# Design review: a nanobody against F-box protein At1g48060

The target is F-box protein At1g48060 from Arabidopsis thaliana.

Target sequence: MKPQEEEEKNENMARKRSKSSSSLSIPLDIATDIFLRLPAKSVVRFSCVAKHWSSITTAPYFTNSFETRPNLLFFFKEADRFFVVTVPKPNRRPNESVSHTSSQILDSYQTPYPKHSCFTIKTESVHGLICFQRGTKPIVWNPTMRKFKPLRKPDKSWESLTVFLGYDPLERTHKVVAMPCDKASDECRILTLGSADQESWRTVKTNYKHHPSRGNRKNNYGPCRCINGVLYYLAEIDRHRLIGKFAFLGHSNVKNSLPMWVLEGEKKGEWSTYNFLPLSHYDRRLEFHFKLIGITNDGELIYVPNTVFKTFEVIYIDPIRKTFSLVKYEGVADKGFRQRNGLGEDKPLRGIQYSPNHVETLLSL

Starting nanobody, numbered sequentially along the chain: DVQLVESGGGLVQPGGSLRLSCVASGFIFDSYSMGWVRQAPGKGLEWVSDISYSGDTGYADSVKGRFAISRDNAKNTLYLQMNRLKPEDTAVYYCAAEIEITWDNEWEFDYAGQGTQVTVSS

Modelled complex:
């Protein structure tokens, strides 16, 4: 990361030189472009050092343009601390059907967590944010900026609800959608995040009385996804425009297959079904230690360990190209990580939650 | 039909030793992480130790250095060697497969046995 410190010095020099000439000025867009190429933690560090840099990195243009490649986020709790780790998705090697590689973590930290929060009831990561619930009170989390924002209850009379998180690409805003889940309704509540003037719930009529599929407390949401401003969920489908391929991972009682529904194009509205081979097809010993948690935006199945002892390994499977990739991530679960974080060397990491397709965002909550 | 049968418990004086055994049947033993949890009288479950399918081990702080977990995959058997036993180790010890914890701090397992009593008293 030494090059980023040199870039900081150069940007400071460039800004100070722009005031003295009628024909020469160093454009703000050059400094902004340099910052857009830095890792999120470097941008956050620069914004803490000088108010001038903070004004650049907090501006709407900058935060809307800053986005990293999708990664795997995971988190767990120990005692009163909340541990967060981000690991990179591996680069695929097109000519290898089976690979075993190692990779380094991108970031890790610990922080106090909101008391009485249930992290097993959460949305997928949507443009760098995750929403979870404390009862009927939604809580939005930005893992990159390390901030939690509790929201007002969508409706004081609701005894239970389901929360969805979406992103409107036209407005470039996140929307939290809440629906009652104990009775059918033709209304939902929507809250737009990041609006300085308005963070209140508004009522939106739907076309039909419906309710989302009920989960239990361990899986409160049925499969859902937000793609290009369209929210897809089981049971009653919001009928927004569809762009590109989309897949749901189904629930199946059959251990030898997992159904996946893929939308094959917006114009036809057709769904294709795949049944994936189980993990035991690739390595019989791995099936009971790894669980399927989702699918990447590139169509890869992601399997994560149930319990993490001394090594952290993740399995990525492309069911179309029939490739198998096992990645060992260095800098997590090992002796060094445990010592830095005050974790016992002989205690497995447990209760780990995972969010695939996570991107870093600088959005201020 | 899955079974986990514990044995080797008993009464022992403080400072003594016991070796617990757990014989498994009805599943592919060497594909599971296995471990021990215990329940003292009137208390909730407490994780003691586990061993992964690949042989990595973990121990609770209260037993580290005194207990040793091992497995014999050829015999479908899990062991717990307990040394320098203390009165605080008095509990029913359960053999379990795939020990996990919820965010509400409840222990969950794919399978668990009936337990064997260990009593440490003078």
């Amino acid at each position: 990361m030494k090059p980023q410190e040199e870039e900081e010095k150069n940007e400071n020099m460039a800004r100070k030189r722009s005031k003295s000439s009628s024909s020469l000025s160093i454009p703000l867009d050059i400094a902004t472009d340099i910052f857009l190429r830095l890792p999120a933690k470097s941008v956050v560090r620069f914004s803490c050092v000088a108010k001038h840099w903070s004004s650049i990195t907090t501006a709407p243009y900058f935060t809307n343009s800053f986005e990293t490649r999708p990664n795997l986020l995971f988190f767990f709790k120990e005692a009163d601390r909340f541990f967060v780790v981000t690991v990179p998705k591996p680069n695929r090697r097109p000519n290898e059907s089976v690979s075993h590689t190692s990779s380094q973590i991108l970031d890790s930290y610990q922080t106090p967590y909101p008391k009485h929060s249930c992290f097993t009831i959460k949305t997928e990561s949507v443009h760098g944010l995750i929403c979870f619930q404390r009862g009927t009170k939604p809580i939005v989390w930005n893992p990159t900026m390390r901030k939690f924002k509790p929201l007002r209850k969508p409706d004081k009379s609701w005894e239970s609800l389901t929360v969805f998180l979406g992103y409107d690409p036209l407005e470039r805003t996140h929307k939290v959608v809440a629906m009652p889940c104990d009775k059918a309704s033709d209304e939902c509540r929507i809250l737009t995040l990041g609006s300085a003037d308005q963070e209140s719930w508004r009522t939106v009529k739907t076309n039909y009385k419906h309710h989302p599929s009920r989960g239990n407390r361990k899986n409160n949401y049925g499969p859902c996804r937000c793609i290009n401003g369209v929210l897809y969920y089981l049971a009653e489908i919001d009928r927004h425009r569809l762009i590109g391929k989309f897949a749901f991972l189904g629930h199946s009682n059959v251990k030898n297959s997992l159904p996946m529904w893929v939308l094959e194009g917006e114009k036809k509205g057709e769904w294709s079904t795949y049944n994936f081979l189980p993990l035991s097809h690739y390595d019989r010993r791995l099936e009971f230690h790894f669980k399927l948690i989702g699918i990447t935006n590139d169509g890869e199945l992601i399997y994560v360990p149930n319990t993490v002892f001394k090594t952290f390994e993740v399995i990525y499977i492309d069911p179309i190209r029939k490739t198998f990739s096992l990645v060992k991530y260095e800098g997590v679960a090992d002796k060094g990580f445990r010592q830095r974080n005050g974790l016992g060397e002989d205690k497995p990491l447990r209760g780990i939650q995972y969010s695939p397709n996570h991107v870093e965002t600088l959005l201020s909550l | 039909d899955v079974q986990l049968v514990e044995s080797g418990g008993g009464l022992v004086q403080p400072g003594g030793s016991l070796r617990l055994s757990c014989v498994a049947s009805g599943f592919i033993f060497d594909s599971y992480s296995m471990g021990w949890v215990r329940q003292a009288p009137g208390k909730g479950l407490e994780w003691v130790s586990d061993i992964s399918y690949s042989g990595d081990t973990g121990y609770a702080d209260s037993v580290k250095g005194r207990f040793a977990i091992s497995r014999d995959n050829a015999k479908n058997t899990l062991y717990l060697q307990m040394n320098r036993l203390k009165p605080e180790d008095t509990a029913v010890y359960y053999c379990a497969a795939e020990i996990e914890i919820t965010w509400d701090n409840e222990w969950e397992f794919d399978y668990a046995g009936q337990g064997t009593q260990v009593t440490v008293s003078s």

All structures and effects on binding described here are computed predictions, not laboratory measurements.

## 1. Binder positions 32, 52 and 58

The binding prediction for tyrosine 32 to methionine, serine 52 to tyrosine and glycine 58 to lysine is a large loss against the starting design. Originally, binder Tyr32 rests against target Phe288 and binder Ser52 against target Phe309, which binder Gly58 also grazes. The candidate has no reliable pose. Losing an aromatic ring or adding bulk could be responsible, but the edits cannot be separated.

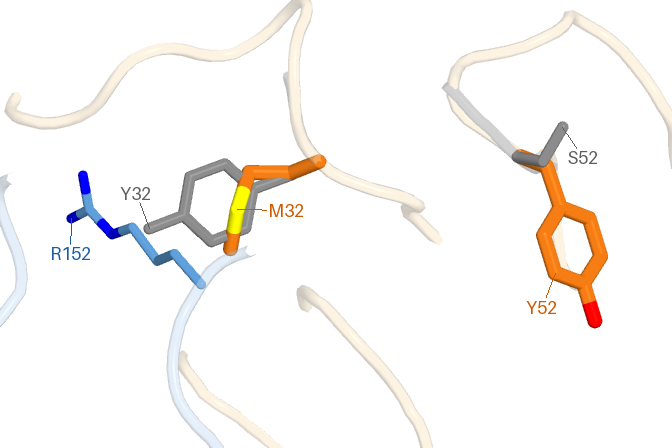
Tyrosine 32 to methionine and serine 52 to tyrosine, with the old binder overlaid on the new pose, old side chains gray, new ones orange and target Arg152 blue. These views use one predicted model apiece and draw its polar contacts as dashes; the description keeps to bonds found in a majority of the models.

## 2. Binder positions 57, 103 and 107

After threonine 57 to tyrosine, tryptophan 103 to serine and tryptophan 107 to aspartate, the binder is expected to lose much of its affinity. In the current lead, binder Trp103 nestles among target Phe75, Phe76, Phe82 and Phe119, while binder Trp107 lies against target Arg350. Binder Thr57 only brushes target Phe309. Small polar side chains probably cannot replace the two broad rings, though the new pose is too uncertain to confirm this.

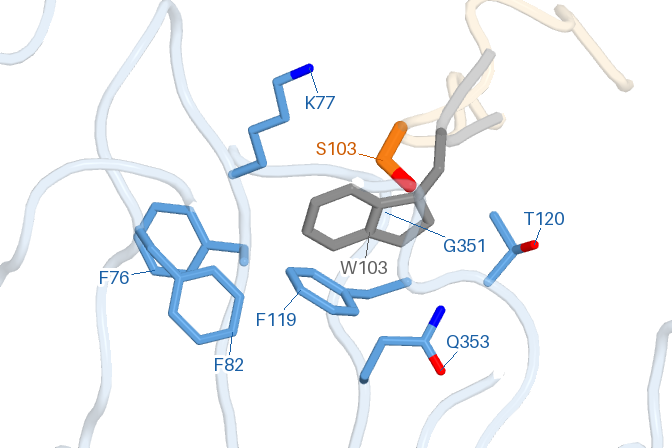
Tryptophan 103 to serine, with target Phe76, Lys77, Phe82 and Phe119.

## 3. Binder positions 28 and 99

For isoleucine 28 to threonine and isoleucine 99 to phenylalanine, predicted binding is sharply down. Binder Ile28 makes only glancing contact with target Arg284, whereas the backbone of binder Ile99 hydrogen-bonds to target Thr307 and Arg350. A phenyl ring might displace that backbone, but no dependable pose emerges to show it.

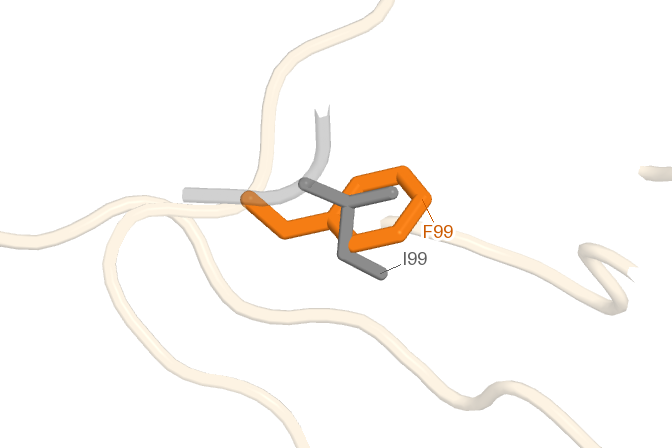
Isoleucine 99 to phenylalanine, with the old binder overlaid on the new pose.

## 4. Binder positions 28 and 102

The computed call for isoleucine 28 to threonine with threonine 102 to valine is a large loss. Binder Thr102 has no stable target partner, and valine merely exchanges its hydroxyl for a methyl. The candidate cannot be placed confidently, and the contacts do not explain why.

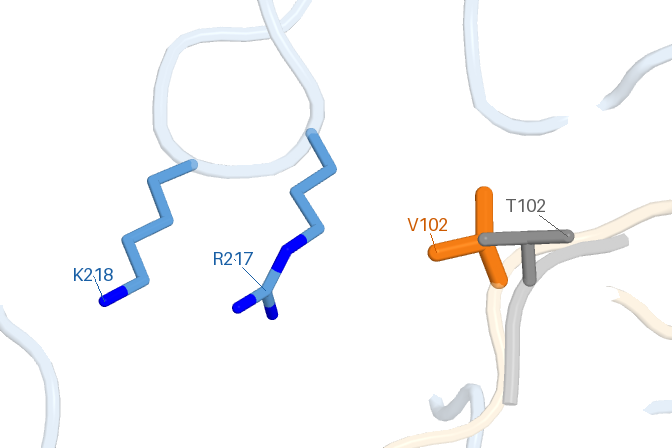
Threonine 102 to valine, with target Arg217 and Lys218.

## 5. Binder positions 28, 33 and 98

After isoleucine 28 to threonine, serine 33 to asparagine and glutamate 98 to glutamine, the binder shows a predicted gain in affinity and becomes the current lead. Binder Asn33 hydrogen-bonds to target His289, which serine scarcely reached. Binder Gln98 trades glutamate's bond with target Asn306 for one to the backbone of target Phe288; its amide can donate a hydrogen bond, as a carboxylate cannot. Elsewhere, binder Tyr53 gains contact with target Arg285, and binder Glu100 bonds to target Thr307.

No single edit earns the credit. Binder Thr28 remains peripheral and appears tolerated, casting suspicion on its companion edits in candidates 3 and 4.

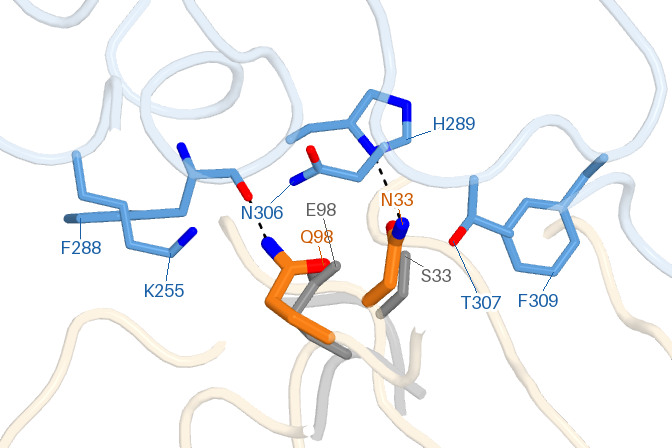
Glutamate 98 to glutamine and serine 33 to asparagine, with target Phe288, His289 and Asn306.

## 6. Binder positions 30, 32, 100 and 110

With aspartate 30 to glutamine, tyrosine 32 to phenylalanine, glutamate 100 to glycine and aspartate 110 to tyrosine, modelled binding falls steeply. The edits remove salt bridges from binder Asp30 to target Arg284 and from binder Asp110 to target Lys218, plus the side chain that bonds to target Thr307 and Gly351. The ring beside target Phe288 loses its hydroxyl. Stripping three acids is a plausible cause, although no trustworthy pose remains.

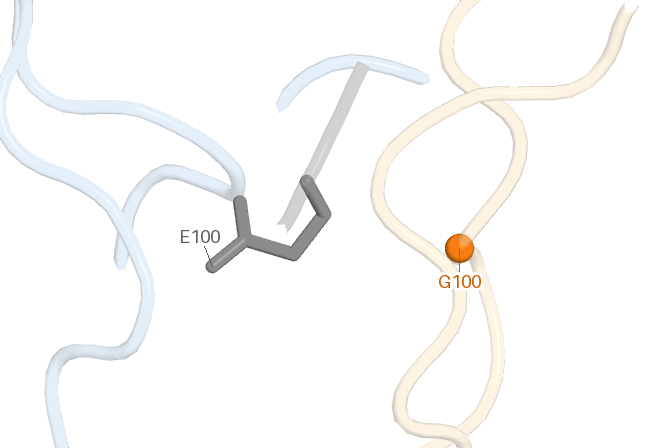
Glutamate 100 to glycine, with the old binder overlaid on the new pose.

## 7. Binder positions 33, 100, 104 and 105

The prediction for asparagine 33 to serine, glutamate 100 to glutamine, aspartate 104 to glutamate and asparagine 105 to glycine is a slight gain, and all four carry forward. Binder Gln100 holds on to target Asn306 and Thr307 but lacks the bond to target Gly351. Binder positions 33, 104 and 105 respectively give up a hydrogen bond to target His289, a salt bridge with target Arg217 and a faint contact with target Lys77. These losses leave the improvement unexplained.

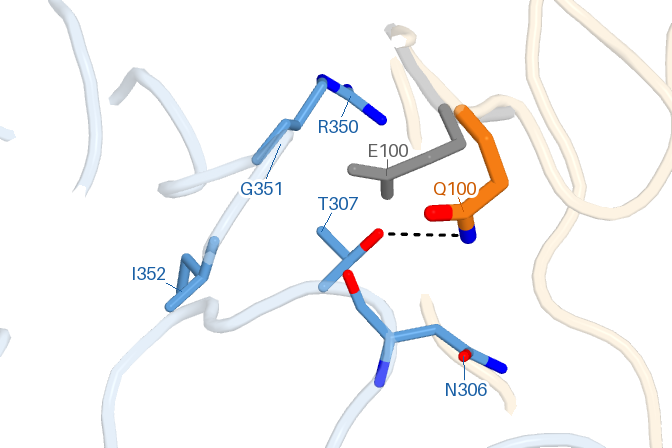
Glutamate 100 to glutamine, with target Asn306, Thr307 and Gly351.

## 8. Binder positions 50 and 100

After aspartate 50 to glutamate and glutamine 100 to glutamate, expected affinity drops below the current lead's. Binder Glu50 preserves both the packing against target Phe309 and the salt bridge with target Arg350. Binder Glu100 hydrogen-bonds to target Asn306 instead of Thr307, and binder Asp56 loses touch with target Lys310. The longer acid at position 50 may nudge the interface, but new contacts form too, so the cause is unclear.

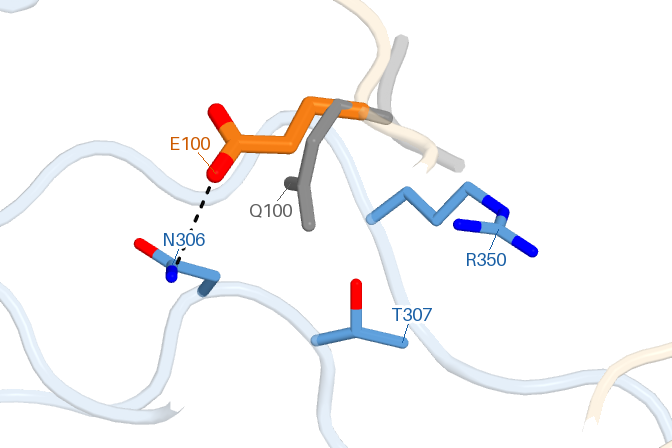
Glutamine 100 to glutamate, with target Asn306, Thr307 and Arg350.

## 9. Binder positions 31, 58 and 103

For serine 31 to tryptophan, glycine 58 to lysine and tryptophan 103 to arginine, computed binding is far down. In the current lead, the binder's small Ser31 fits against target Arg285 and Phe288, and its Trp103 occupies the target's phenylalanine cluster. Crowding at positions 31 and 58, or a charge among those rings, could each explain the lack of a credible pose.

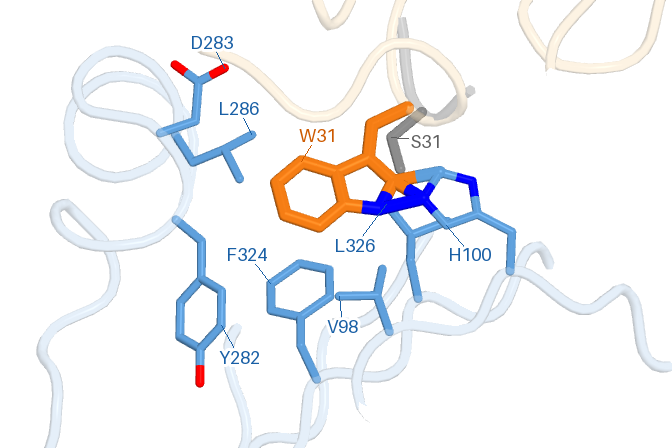
Serine 31 to tryptophan, with the old binder overlaid on the new pose and target residues including Tyr282, Asp283 and Leu286.

## 10. Binder positions 54, 100, 106 and 108

The modelled result for serine 54 to arginine, glutamine 100 to glutamate, glutamate 106 to glutamine and glutamate 108 to threonine is a slight gain, making this the current lead. Where serine had no lasting partner, the long, positive binder Arg54 hydrogen-bonds to target Thr311 and forms a salt bridge with target Glu313. Binder Glu100 keeps glutamine's contacts, and binder Gln106 and Thr108 make no steady ones.

Arginine is the likeliest contributor, though it is not tested alone. Glutamate's return at position 100 also suggests that binder Glu50 is the liability in candidate 8.

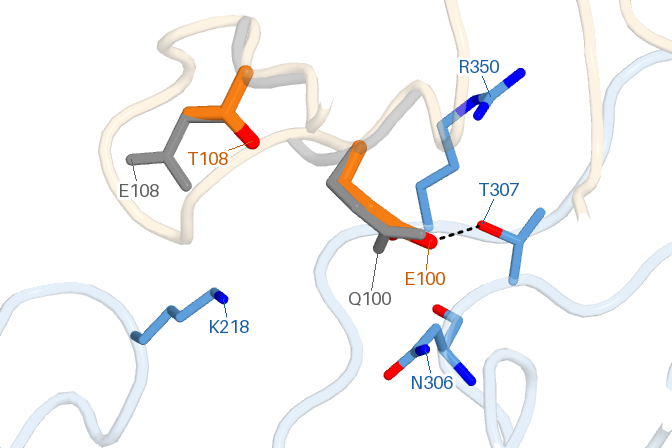
Glutamine 100 to glutamate and glutamate 108 to threonine, with target Lys218, Asn306, Thr307 and Arg350.

## 11. Binder positions 31, 103 and 108

After serine 31 to threonine, tryptophan 103 to phenylalanine and threonine 108 to glutamine, predicted affinity roughly matches the current lead, which stays. Binder Phe103 still sits in the phenylalanine cluster and keeps the backbone bond to target Lys77, suggesting that a smaller aromatic suffices. Binder Thr31 loses serine's bonds to target Arg284 and His289, perhaps offset by a new salt bridge between binder Glu104 and target Arg217.

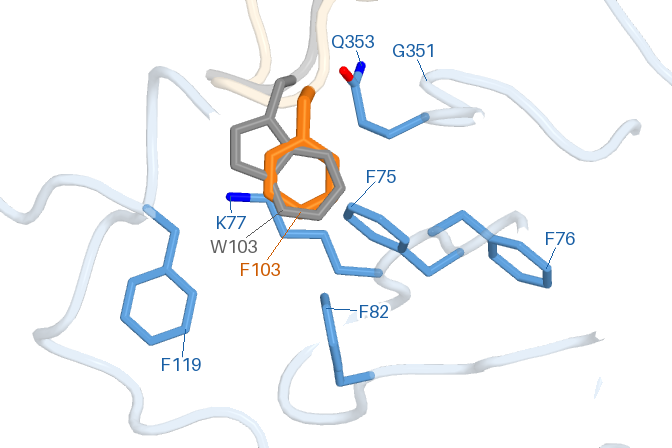
Tryptophan 103 to phenylalanine, with target Phe75, Phe76, Phe82 and Phe119.

## 12. Binder positions 102 and 103

With threonine 102 to glutamine and tryptophan 103 to aspartate, predicted binding is down. Binder Gln102 gains a hydrogen bond to target Arg217, and binder Asp103 one to target Thr120, but the aromatic packing and the bond to target Lys77 disappear. The polar gains seem too small to compensate, although either edit may contribute to the loss.

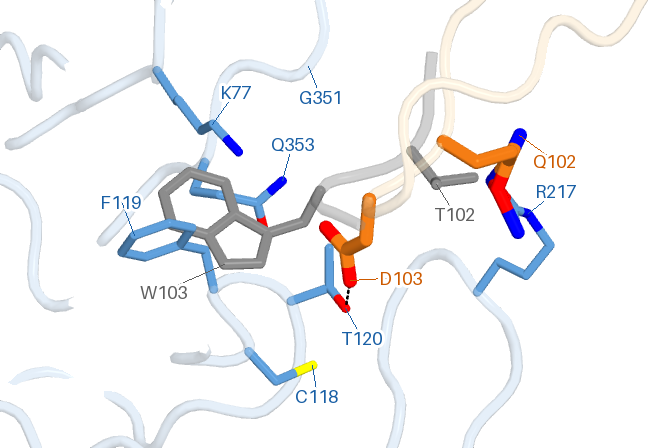
Tryptophan 103 to aspartate and threonine 102 to glutamine, with target Lys77, Phe119, Thr120 and Arg217.

## 13. Binder position 102

The computed call for threonine 102 to glycine is a loss. Threonine only skims target Arg217, yet without it binder Ser31 and Ser33 lose their bonds to target His289, and binder Trp103 slips off target Phe75. A new bond from binder Thr28 to target Arg284 does not recover the loss. The effect looks indirect: threonine may help shape the binder's loop.

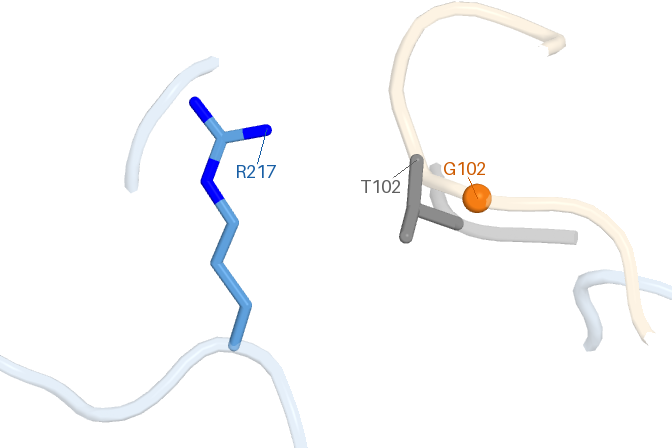
Threonine 102 to glycine, with target Arg217.

## 14. Binder positions 28 and 108

After threonine 28 to isoleucine and threonine 108 to glutamine, expected affinity is about level with the current lead, and neither edit is kept. Both side chains at binder position 28 merely graze target Arg284, and neither at position 108 engages the target consistently.

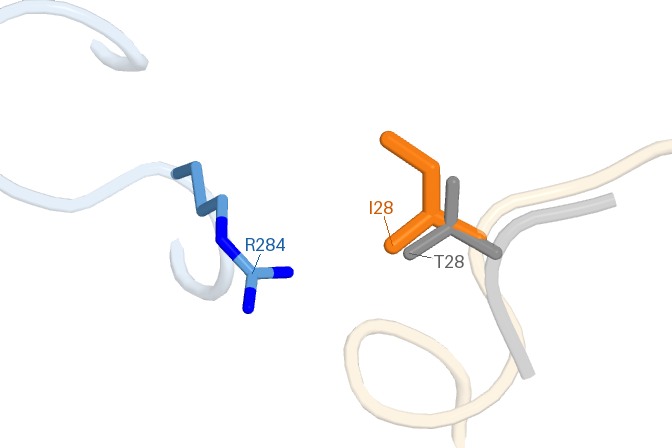
Threonine 28 to isoleucine, with target Arg284.

## The resulting design and what the predictions favor

Candidate 10 is the best overall, predicted to bind far better than the start, with moderate confidence in its interface. Its retained edits give the binder Thr28, Arg54, Gln98, Glu104, Gly105, Gln106 and Thr108.

Final sequence: DVQLVESGGGLVQPGGSLRLSCVASGFTFDSYSMGWVRQAPGKGLEWVSDISYRGDTGYADSVKGRFAISRDNAKNTLYLQMNRLKPEDTAVYYCAAQIEITWEGQWTFDYAGQGTQVTVSS

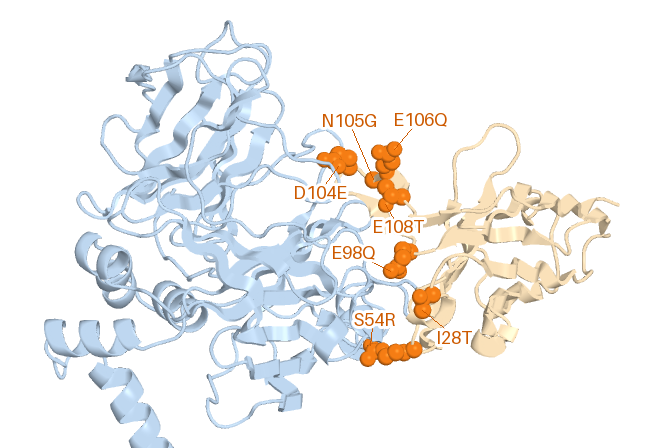
The final complex, with the target pale blue, the binder pale orange and side chains that differ from the start as orange spheres.

The predictions favor an aromatic, tryptophan or phenylalanine, at binder position 103 for the target's phenylalanine cluster, with threonine beside it at 102. Around target Arg350 and Phe309, the best design keeps binder Trp47, Asp50, Ser52 and Trp107. Along the target stretch from Arg284 to His289, it presents an acid at 30, small polar residues at 31 and 33, tyrosines at 32 and 53, and an amide at 98. Binder Arg54 complements target Glu313, and either glutamate or glutamine at binder position 100 serves target Asn306 and Thr307.

The predictions disfavor glycine at binder position 102, the only edit tested alone. On the weaker evidence of combined edits, they also argue against small polar or charged residues at 103, extra bulk at 50, 52, 58 or 99, tryptophan at 31, and removing the acids at 30, 100 and 110 together.